The surface covered by this nanobody centers on a β-strand near the N-terminus of a Streptomyces thioesterase family protein, along with neighboring loops and helices. All structures and binding effects described here were computed, and none were measured.

Target sequence: MNLQVLSRVSSVVTKVFFRSYKVGLSEADFNGHLRSTRYLDYSADVRYAHLVEAGWTLRRITEAGVAPVSTVDELRYLREVNVDETITAAYRLTGASEDGARWQVSVDMTNSDNAVVATVMTTGAWIGLRSRRITAPPTDLAAAVNDLRSDDFVVLENANRPRPPSP

Starting nanobody: QVQLQESGGGSVQAGGSLRLSCVASGSTSSIDRMDWYRQAPGKQRELVAGISRSGRTNYGDFVKGRFTISRDNAKNTVYLQMDSLKPEDTAVYYCAAIVLESPSYLYDYWGHGTQVTVSS

Residues were numbered sequentially along each chain, without an antibody numbering scheme. Initially, nanobody CDR3 and the adjoining framework paired with the target backbone at V12, T14, V16 and F18. Nanobody R45, R56 and D61 formed salt bridges with target D151, D113 and R79, respectively. Each mutant carried substitutions in the nanobody and was compared with the parent sequence, the best design at that point.

## Mutant 1

Predicted affinity fell with R56P and S104T. Proline in CDR2 removed the salt bridge to target D113, a plausible cost. In CDR3, T104 kept serine's contacts with target F17 and F18 but hydrogen-bonded to E53 instead of R19.

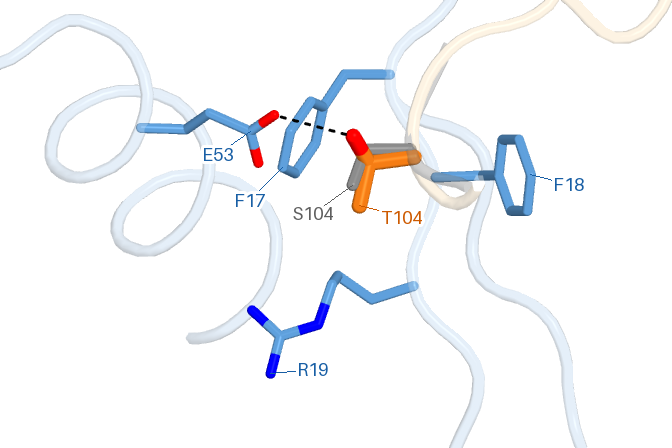
S104T beside target F17, F18, R19 and E53, with the old side chain gray, the new one orange and target residues blue. Only one of the repeated predictions is pictured each time, with dashes for its possible hydrogen bonds; the discussion ignores those that don't recur across predictions.

## Mutant 2

N58K and Y105F were strongly disfavored by the calculation, which found no reliable binding arrangement. N58 in CDR2 had hydrogen-bonded to the backbone of target N114, while Y105 in CDR3 had rested against K15, F17 and H50. Either the asparagine amide or the tyrosine hydroxyl may have mattered.

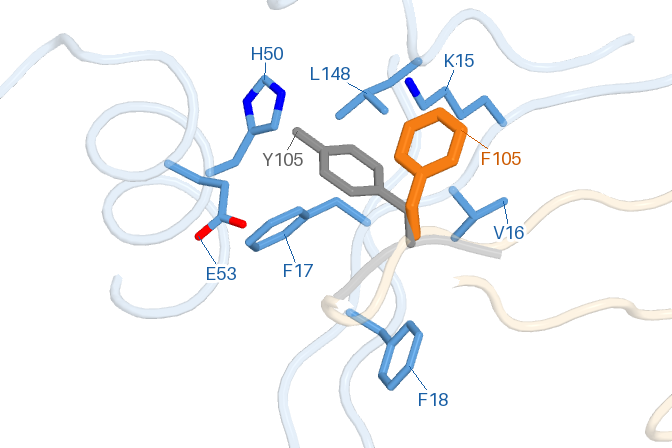
Y105F overlaid on the parent pose, with target K15, F17, H50 and E53.

## Mutant 3

Combining R33L and L106P was predicted to be very harmful. The complex could not be modelled with confidence. R33 in CDR1 had lain against target N114, and L106 in CDR3 had paired with the V16 backbone. Proline lacks an amide hydrogen and probably disrupted that pairing.

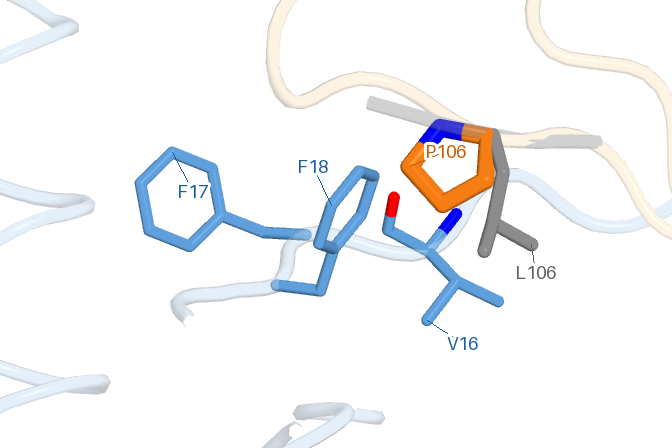
L106P overlaid on the parent pose, with target V16, F17 and F18.

## Mutant 4

With R56F and D108F, predicted affinity was lower. The salt bridges to target D113 and R92 both disappeared. F108 in CDR3 kept its backbone bond to target T14 and leaned on V16, while nanobody L106 lost its packing there. Framework bonds to target S11 were also lost, although W110 gained one to T14.

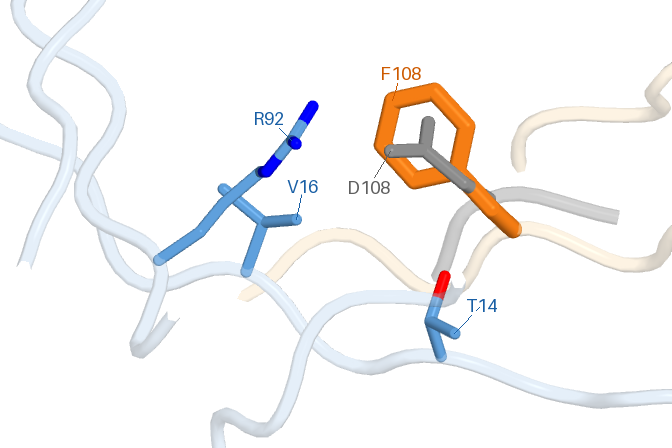
D108F with target T14, V16 and R92.

## Mutant 5

L106Y and Y109H, both in CDR3, were predicted to be helpful and entered the parent sequence. Y106 preserved leucine's backbone pairing and its packing against target V16 and F18, and added a hydrogen bond to R92. H109 still lay against target V13. A ring that covers hydrophobic surface while offering a polar tip may have suited position 106, although its effect was not isolated.

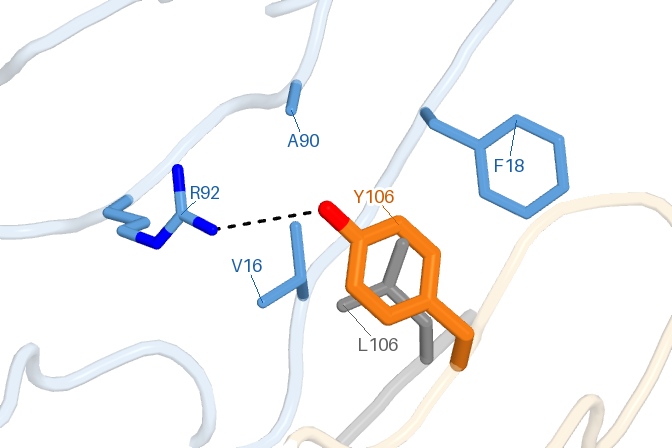
L106Y with target V16, F18, A90 and R92.

## Mutant 6

The calculation disfavored L100M and H109E. M100 in CDR3 maintained contact with target F18, but E109 only grazed V13, plausibly because a carboxylate covers valine poorly compared with a ring. Nanobody Y106 also lost its bond to target R92, and Y105 its contact with E53.

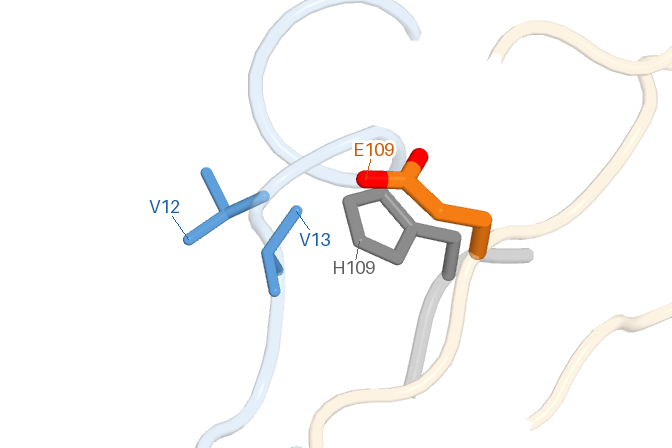
H109E with target V12 and V13.

## Mutant 7

Predicted affinity fell sharply with D35A and S104T. No dependable complex emerged. D35 in CDR1 had scarcely reached target N114, whereas S104 had hydrogen-bonded to F18, R19 and E53. Both mutants containing T104 fared worse, suggesting that its extra methyl group fitted poorly, but each carried another substitution.

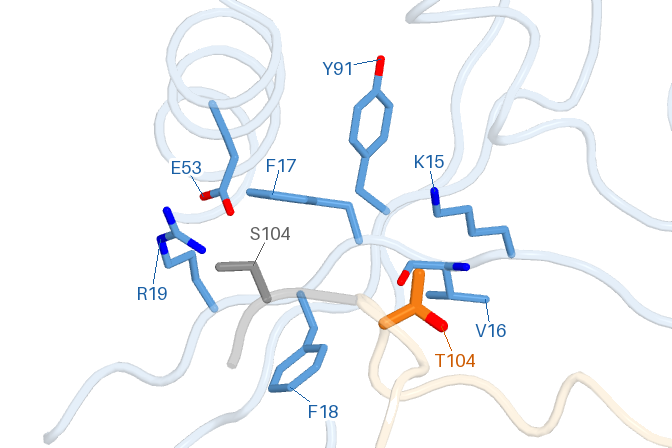
S104T overlaid on the parent pose, with target F17, F18, R19 and E53.

## Mutant 8

For R33D and S102N, predicted affinity was far lower, and the nanobody's placement was uncertain. S102 in CDR3 had only brushed target F18. Replacing R33 shortened the side chain beside target N114 and reversed its charge near D113, which may have been the larger disturbance.

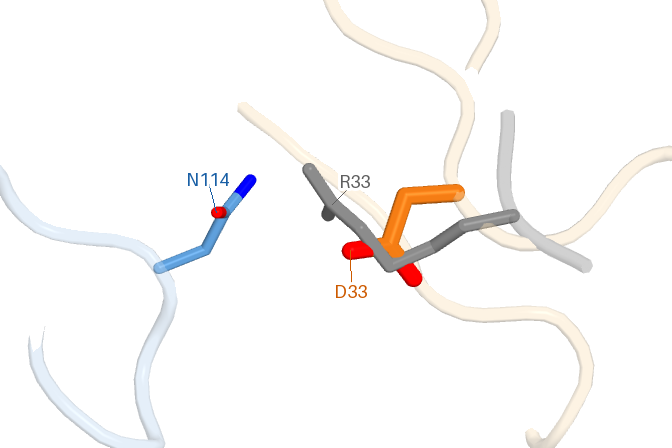
R33D with target N114.

## Mutant 9

Together, L100H and E101R in CDR3 were predicted to be roughly neutral, and the parent sequence was retained. H100 lay against target F18 as leucine had. R101 gave up the salt bridge to target K15 and found no stable partner, so that bridge was either dispensable or compensated for.

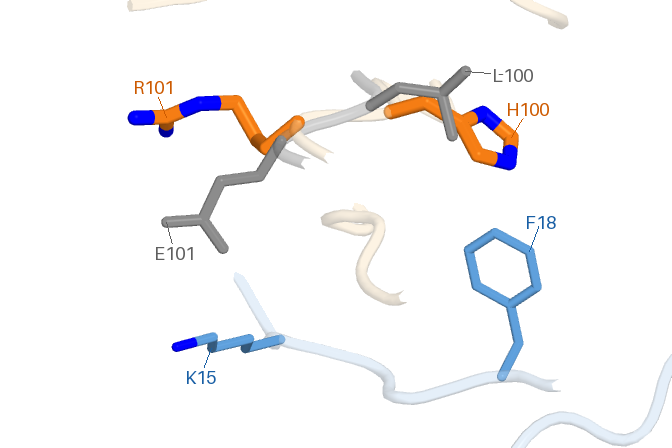
L100H and E101R with target K15 and F18.

## Mutant 10

R56P with Y107K was predicted to be highly harmful. The calculation yielded no trustworthy binding mode. Besides removing the partner of target D113, the pair replaced a CDR3 ring that had covered V13 and K15. Lysine there might have been repelled by K15.

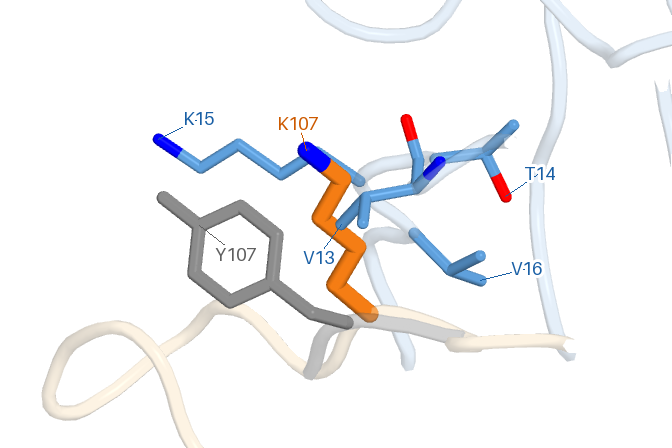
Y107K overlaid on the parent pose, with target V13, T14, K15 and V16.

## Mutant 11

Predicted affinity rose with Y59F and I98R, and both were carried forward. Neither residue at CDR2 position 59 made steady target contact. In CDR3, R98 reached target N114 with a hydrogen bond that isoleucine could not form. That bond may have outweighed the arginine's proximity to the like-charged target R92 and the loss of the bond between nanobody Y106 and R92.

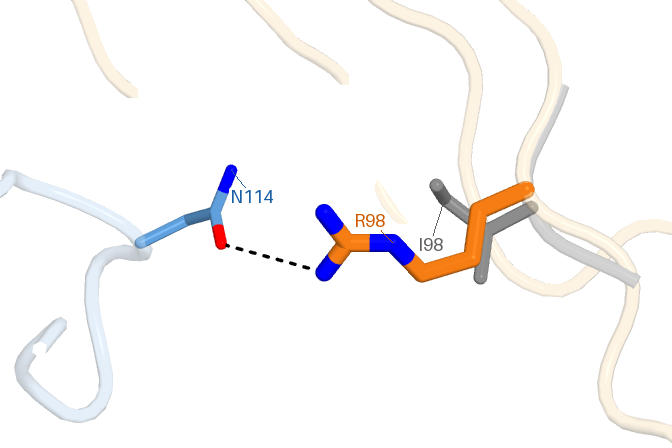
I98R with target N114.

## Mutant 12

L100Y and D108I were favored by the calculation and joined the parent sequence. Y100 stayed against target F18. I108 kept its backbone bond to T14 and traded the R92 salt bridge for hydrophobic contact with V16. Nanobody W110 gained a bond to target T14, R98 was no longer close to R92, and N58 lost its contacts with D113.

Phenylalanine had made the same trade at position 108 in mutant 4. The opposite outcome there could have reflected its greater bulk, the accompanying loss of R56 or the different parent sequence.

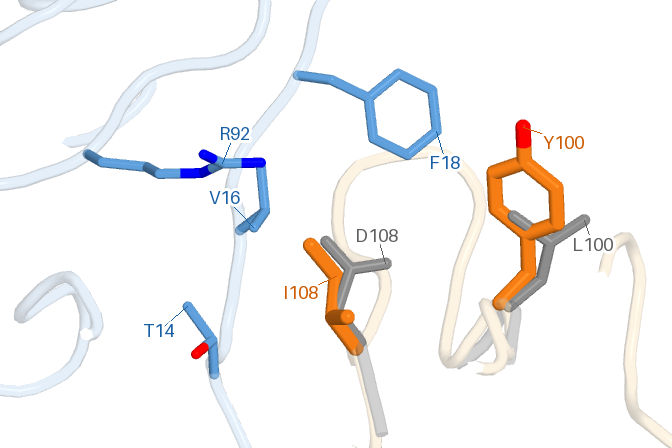
D108I and L100Y with target T14, V16, F18 and R92.

## Mutant 13

Y100R and Y107E lowered predicted affinity. R100 still contacted target F18. E107 touched V13 but lost tyrosine's packing against K15 and formed no salt bridge with it. Since lysine had also fared poorly at 107, an aromatic face may have mattered more than either charge.

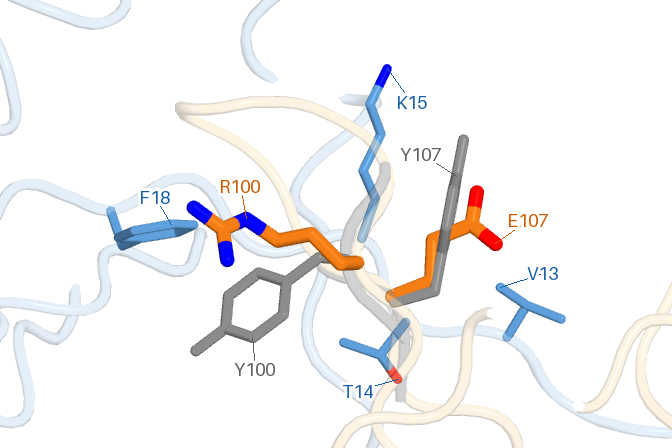
Y107E and Y100R with target V13, T14, K15 and F18.

## Mutant 14

The pairing of R33N and Y106I was heavily disfavored by the calculation. N33 hydrogen-bonded to target N114 where arginine had packed against it. I106 retained backbone pairing and contact with target F18 but no longer packed against V16, and nanobody Y105 lost contact with E53. These modest shifts did not fully explain so large a drop.

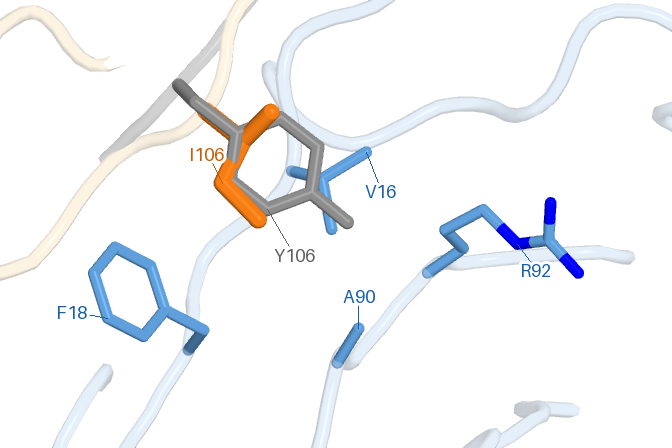
Y106I with target V16, F18, A90 and R92.

## Mutant 15

Predicted affinity was much lower with R98K and Y106D. K98 lost the hydrogen bond to target N114. D106 kept backbone pairing and contact with target F18 but lost its V16 packing, while nanobody Y100 no longer rested on F18. A short, charged side chain was probably ill suited to this hydrophobic patch.

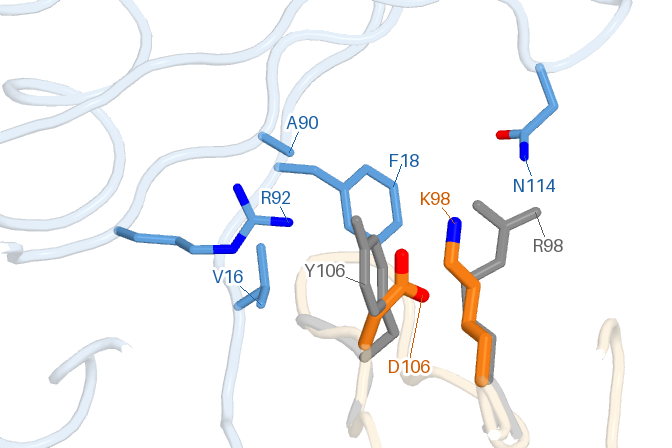
Y106D and R98K with target V16, F18, A90, R92 and N114.

## Preferences of the target surface

The best design was mutant 12, which carried Y59F, I98R, L100Y, L106Y, D108I and Y109H. Its interface was modelled with confidence, and its predicted affinity was far higher than at the start.

Final nanobody: QVQLQESGGGSVQAGGSLRLSCVASGSTSSIDRMDWYRQAPGKQRELVAGISRSGRTNFGDFVKGRFTISRDNAKNTVYLQMDSLKPEDTAVYYCAARVYESPSYYYIHWGHGTQVTVSS

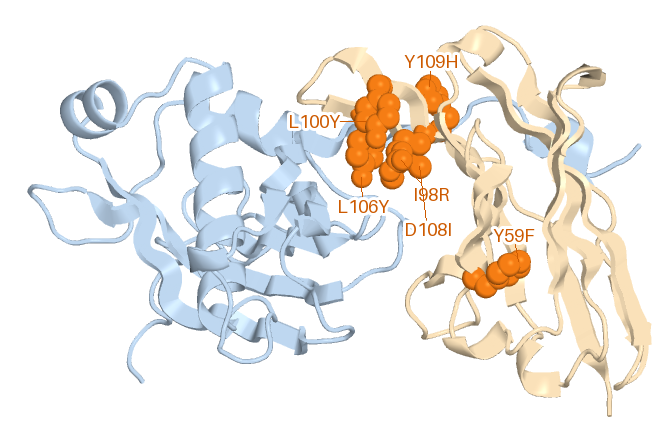
The final complex, with the target pale blue, the nanobody pale orange and side chains that differ from the start as orange spheres.

Because substitutions came in pairs, preferences at single positions remained inferences. The predictions favored keeping nanobody positions 104, 106, 108 and 110 paired with the backbone of target F18, V16, T14 and V12. Over target V16 and F18, they favored tyrosine at 106, isoleucine at 108 and tyrosine at 100, although position 100 accepted varied side chains without losing F18 contact. They also favored rings at 105, 107 and 109, covering target F17, K15 and V13, and a small serine at 104 near R19 and E53.

At the target's D113–N114 loop, the predictions favored nanobody R33, R56, N58 and R98, which supplied positive charge and hydrogen-bond donors. They disfavored every mutant that replaced one of these four residues, placed proline, isoleucine or aspartate at 106, or put lysine or glutamate at 107 or glutamate at 109.